The starting design is a 66-residue minibinder with three helices, and it rests the first two against the strands and neighboring loops of its target, a DUF1344 domain-containing protein from Hyphomicrobiales.

Target: MKRLILSVLASLTMAAGAQAATLINKGEAAVTVVVTEDGQKNEVTAGAAETVQFCVAGCFVTLPNGERQALTGTETVEISGDSVLIR

Starting design: SEDEVEEFILKHIKAVPDIVPKEKLQKMTNEMYDIAKEIFEKNNGEEAEKIFEEVFAEKVEKYLKS

The two are predicted to dock like this:
């Protein structure tokens, strides 16, 4: 019973993650983006050369350059110093 | 209130057809944030939604043509 519950939870997370946006920090300094998801505002931090998943069901994000974007969960956000590319 | 505006914009951006290039969609979204904030500050919820949807539709059409 406990093992079945854990497996279901992990499976649900992986399936939901198929729609997640990806934050790629190609710089050497940690970057933080402000993310509004489900009516809650949070900070997502990617360390140097780190890749982080976020925005599973879609979100509104404020990028380090001040740009505001609505993501649907299919995007890749690349940050390199002061440059931001969303593809 | 800002969280509500952001979620409303997100809902409408998700509905934009894939034929709009992502670069144009990104520019449109940034423009719509300031516009939506003003609309929702000056109008009640139902009327603000109508105004936002009219402005949003105009921008989608504009970016599809350019």
């Amino acid at each position: 019973m406990k093992r079945l519950i854990l497996s279901v939870l992990a499976s649900l997370t992986m399936a939901a993650g198929a729609q997640a946006a990806t934050l790629i920090n190609k710089g050497e300094a940690a970057v933080t983006v402000v993310v509004t998801e489900d009516g809650q505002k949070n900070e997502v931090t990617a360390g140097a050369a780190e890749t982080v998943q976020f925005c599973v069901a879609g979100c509104f994000v404020t990028l380090p350059n001040g740009e505001r974007q609505a993501l649907t969960g299919t995007e890749t956000v690349e940050i390199s110093g002061d440059s931001v590319l969303i593809r | 209130s800002e969280d509500e505006v952001e979620e409303f914009i997100l809902k409408h951006i998700k509905a934009v057809p894939d034929i709009v290039p992502k670069e144009k969609l990104q520019k449109m979204t940034n423009e719509m944030y300031d516009i939506a904030k003003e609309i929702f500050e000056k109008n009640n919820g139902e009327e603000a939604e109508k105004i936002f949807e009219e402005v949003f539709a105009e921008k989608v059409e504009k970016y599809l043509k350019s």

On helix 1, E2, D3 and E6 form salt bridges with the target's K41, while I9, L10 and I13 cover a nonpolar patch made of the target's C59, F60 and A70. Helix 2 runs past the target's R68 and Q69. All structures and outcomes here are a model's predictions, plausible but not checked by experiment. Each trial edits the best design so far, called the template.

## Trial 1: I9V

The predicted verdict on I9V is detrimental. I9 rests against the target's F60, and with valine there the binder has no reliable placement. Valine is one carbon shorter and may fall short of the ring.

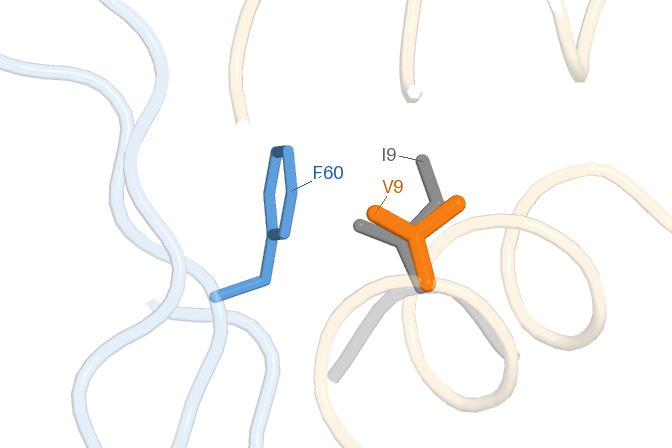
I9V overlaid on the template's pose near target F60, with the old side chain gray, the new one orange and the target's residues blue. In every panel, a dashed line is a polar contact in that particular model; only those that persist from model to model count as bonds in the text.

## Trial 2: Y33F

Predicted binding after Y33F is worse than the template's. Y33, on helix 2, lies against the target's F60 and R68. Phenylalanine keeps the ring, yet the variant cannot be placed with confidence. The hydroxyl seems to matter, though the contacts don't show why.

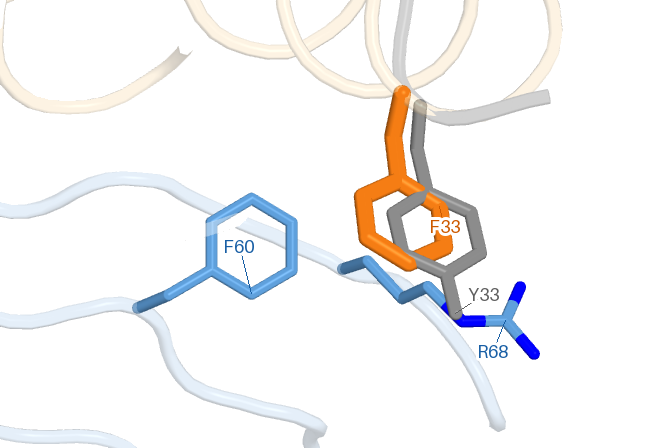
Y33F overlaid on the template's pose, with target F60 and R68.

## Trial 3: E2Q, I13M, Y33M

E2Q, I13M and Y33M versus the template: weaker, as modelled. The edits remove a charge facing the target's K41 and put flexible methionines where isoleucine met its A70 and tyrosine met its F60 and R68. No convincing pose emerges, and the blame can't be divided.

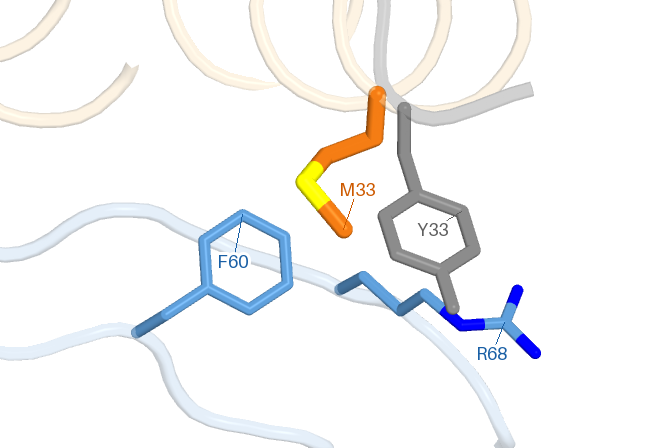
Y33M overlaid on the template's pose, beside target F60 and R68.

## Trial 4: D3V, P21S, K22R

Against the target, the variant with D3V, P21S and K22R is predicted to perform better than the template. V3 gives up a salt bridge to the target's K41 and nestles against its T36 and G39. Position 21, in a loop, has no lasting contact either way.

Where K22 only grazed the target, R22 forms a salt bridge with its E75 and leans on its I86. Arginine's longer reach is a plausible cause, but it isn't tested alone. All three edits carry forward.

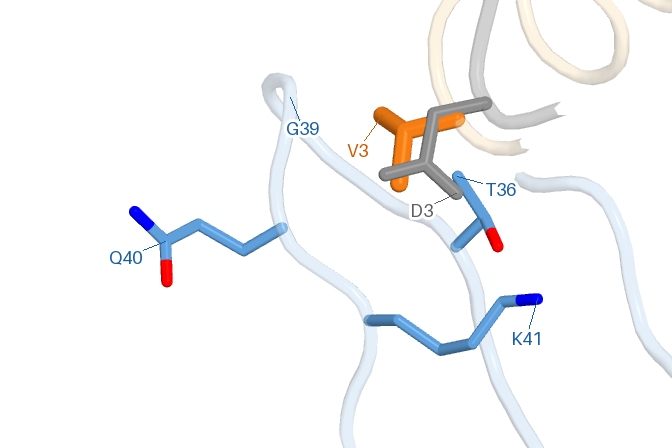
D3V with target T36, G39, Q40 and K41.

## Trial 5: Q26T

Relative to the template, Q26T is predicted to strongly favor complex formation. On helix 2, Q26 hydrogen-bonded to the target's E67 and Q69. Threonine still touches both but bonds only to Q69. Meanwhile the binder's R22 gains hydrogen bonds to the target's Q69 and A70 backbone, so the shorter side chain may let arginine settle in. T26 joins the template.

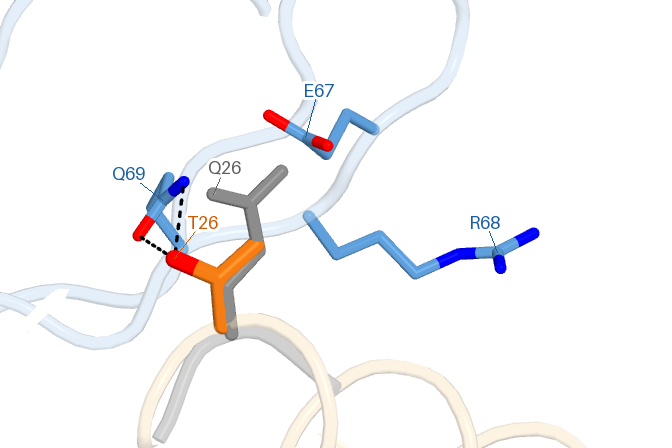
Q26T with target E67, R68 and Q69.

## Trial 6: E38G

The computed verdict on E38G is inconsequential. Neither residue at this helix 2 position holds on to the target. Glycine can loosen a helix, but no cost shows here. The template stays.

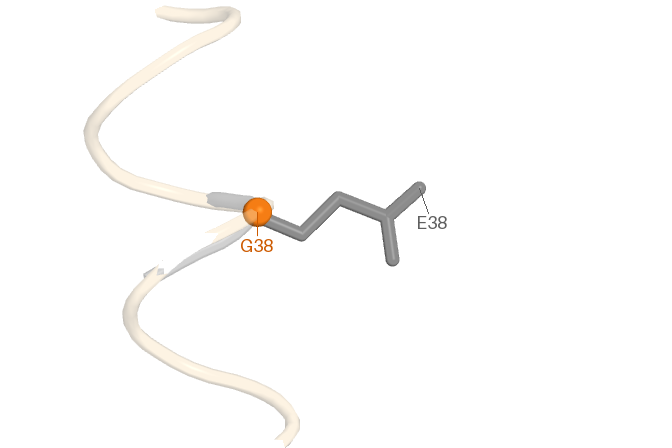
E38G, with no target residue close enough to draw.

## Trial 7: D18S

Expected binding after D18S is on par with the template's. That fits a binder loop position where neither aspartate nor serine engages the target. The edit is left behind.

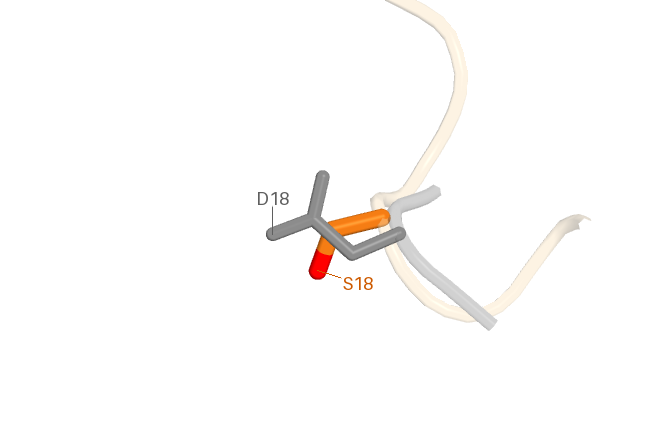
D18S, with no target residue in drawing range.

## Trial 8: T26K

T26K versus the template: far weaker in the prediction. Lysine gains a salt bridge with the target's E67 but loses the hydrogen bond to its Q69, and the binder's E7 lets go of the target's D38 backbone. A compact fit appears to matter more here than matching charges.

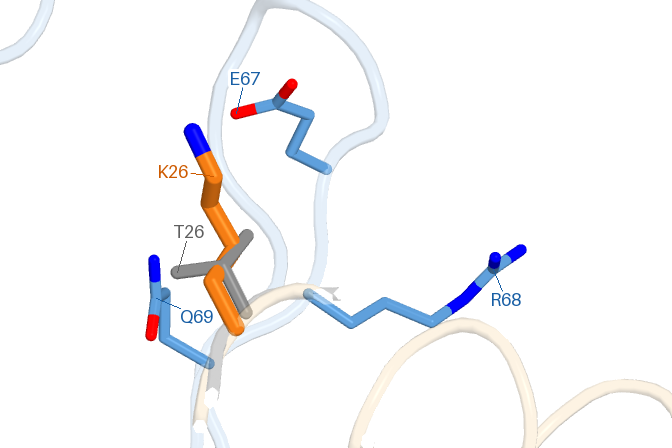
T26K beside target E67, R68 and Q69.

## Trial 9: E53S

Against the target, the E53S variant is expected to perform on par with the template. The position is on helix 3 and has no stable target contact before or after. The template keeps E53.

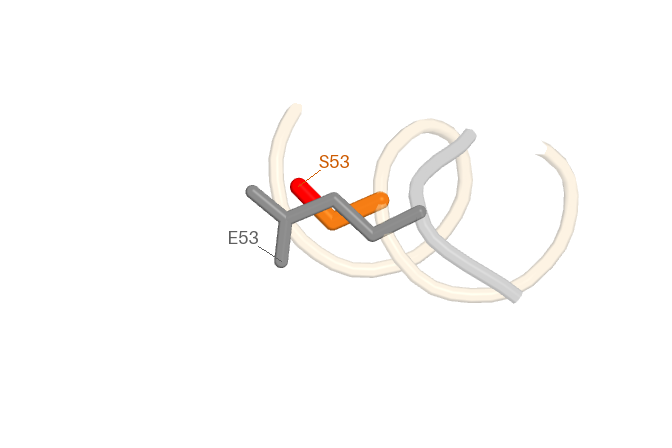
E53S, with no target residue near enough to show.

## Trial 10: K14L, P17A, N44P

Relative to the template, K14L, P17A and N44P together seem to favor the modelled complex. On helix 1, K14's hydrogen bond to the target's A57 backbone gives way to leucine lying against its T72. In the binder's loops, A17 just brushes that threonine and P44 has no lasting contact. Added nonpolar contact may help, though no edit is isolated. All three carry forward.

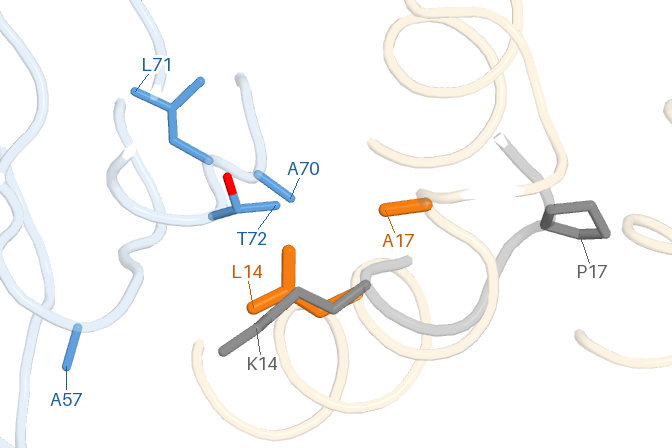
K14L and P17A with target A57, A70, L71 and T72.

## Trial 11: E6Q, L10M, N30Y

The predicted verdict on E6Q, L10M and N30Y is strongly detrimental. Q6 keeps the hydrogen bond to the target's T36 but cannot form the salt bridge to its K41. M10 adds contact with the target's F60, while bulky Y30 loses asparagine's hold on the target's R68 backbone. The polar losses may outweigh the extra packing.

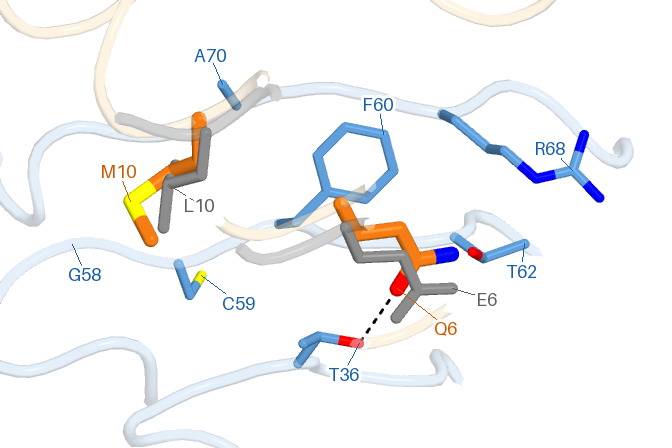
L10M and E6Q with target residues including T36, C59, F60 and A70.

## Trial 12: L10K, R22K, N30D

Computed binding after L10K, R22K and N30D is far worse than the template's. K10 brings a charge to the nonpolar patch and loses the target's A70. K22 drops arginine's hydrogen bonds and hardly reaches the target's E75. D30 keeps its backbone bond and adds a salt bridge to the target's R68, apparently too little to compensate.

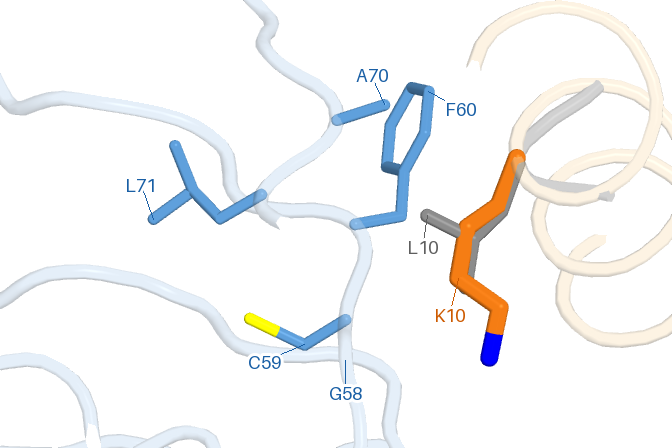
L10K with target G58, C59, F60, A70 and L71.

## Trial 13: E6S

E6S versus the template: predicted to be weaker. Serine still touches the target's T36 and F60, but the hydrogen bond to T36 and the salt bridge to the target's K41 are gone. This lone edit suggests that glutamate's length and charge are useful here.

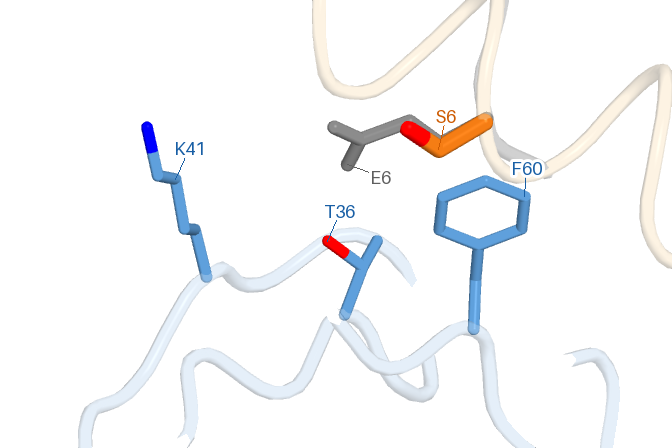
E6S with target T36, K41 and F60.

## Trial 14: E6R, L10E, L14M

Against the target, the variant with E6R, L10E and L14M is modelled as performing far worse than the template. It has no dependable pose to inspect. Judging from the template, R6 would face the target's like-charged K41, E10 would put a charge against its C59 and A70, and M14 would alter the contact with its T72.

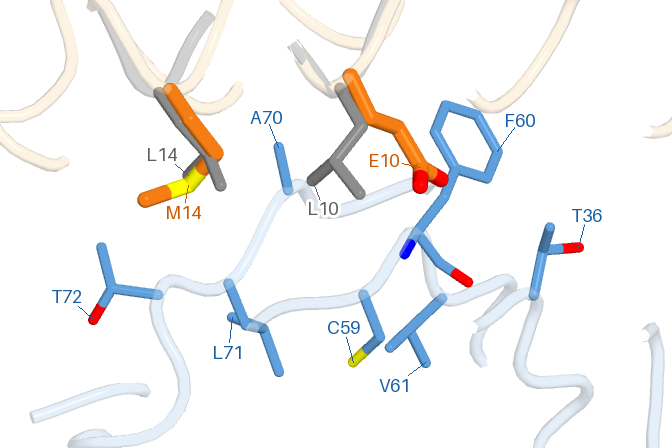
L14M and L10E overlaid on the template's pose, with target residues including C59, F60, A70 and T72.

## Trial 15: I13R, T26R, N30T

Relative to the template, I13R, T26R and N30T are predicted to strongly disfavor complex formation. R13 and R26 form salt bridges with the target's E75 and E67, respectively, and T30 bonds to its Q69 instead of its R68 backbone. But the binder shifts, and its R22 loses the hydrogen bonds to the target's Q69 and A70. The long arginines may displace a better arrangement.

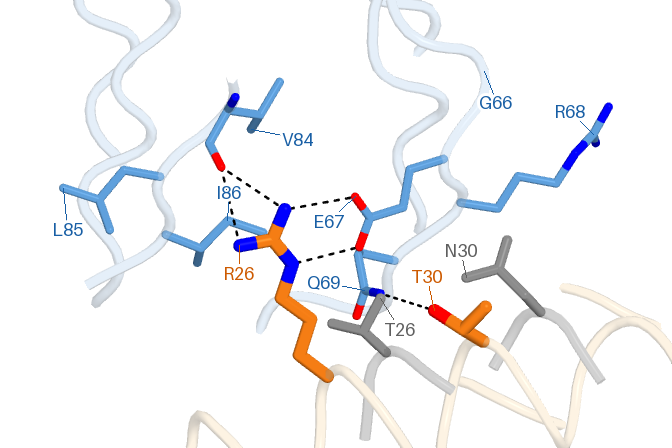
T26R and N30T with target residues including E67, R68, Q69, V84 and I86.

## Trial 16: E2L, V3L, R22M

The computed verdict on E2L, V3L and R22M is strongly detrimental. L2 loses the salt bridge to the target's K41, while L3 lies against its T36, Q40 and K41. M22 still touches the target's E75 and I86 but makes none of arginine's polar bonds. Nonpolar contact seems a poor substitute, though each edit's share is unknown.

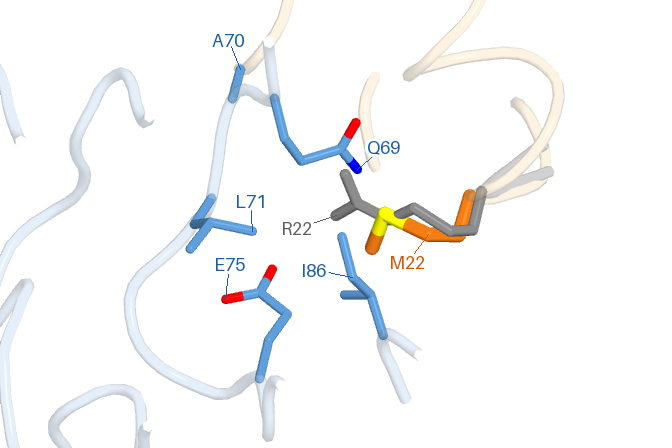
R22M with target Q69, A70, L71, E75 and I86.

## Trial 17: V20F

Predicted binding after V20F is better than the template's. Neither side chain at this loop position stays in touch with the target, so the contacts don't explain the gain. F20 is kept.

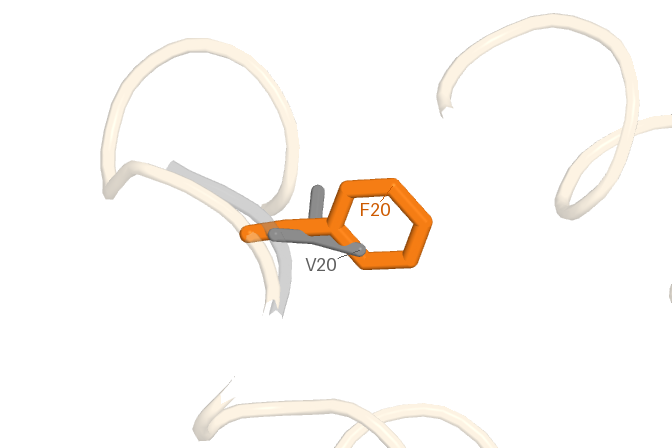
V20F, with no target residue close enough to appear.

## What the target wants

The best design overall comes from trial 17. It carries D3V, K14L, P17A, V20F, P21S, K22R, Q26T and N44P, has a confidently modelled interface, and is predicted to bind far better than the starting design.

Final design: SEVEVEEFILKHILAVADIFSREKLTKMTNEMYDIAKEIFEKNPGEEAEKIFEEVFAEKVEKYLKS

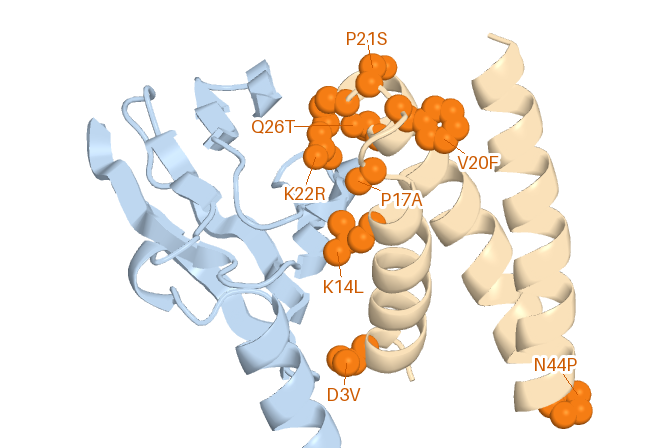
The whole final complex, with the target pale blue, the binder pale orange and side chains that differ from the start as orange spheres.

The predictions favor a nonpolar center, with the binder's I9, L10, I13 and Y33 covering the target's C59, F60 and A70, and L14 extending that cover to the target's T72. Even small trims at binder positions 9 and 33 are disfavored.

Around that center, they favor well-placed polar groups. The binder's E2 and E6 pair with the target's K41, with the clearest evidence for E6, while its N30 and D34 hold the target's R68. Arginine at binder position 22 ties together the target's Q69, A70 and E75, apparently helped by a compact threonine at 26. Support for the choices at 2, 10, 13, 14, 22 and 30 comes only from combined edits, and D34 is untested. Phenylalanine is preferred at 20 for unclear reasons, while 18, 38 and 53 tolerate the edits tried.

The predictions argue against charges on the nonpolar patch, long side chains at 26, and giving up the polar bonds of the binder's E6, R22 or N30. They also suggest that a new salt bridge is a poor trade when it disturbs hydrogen bonds already in place.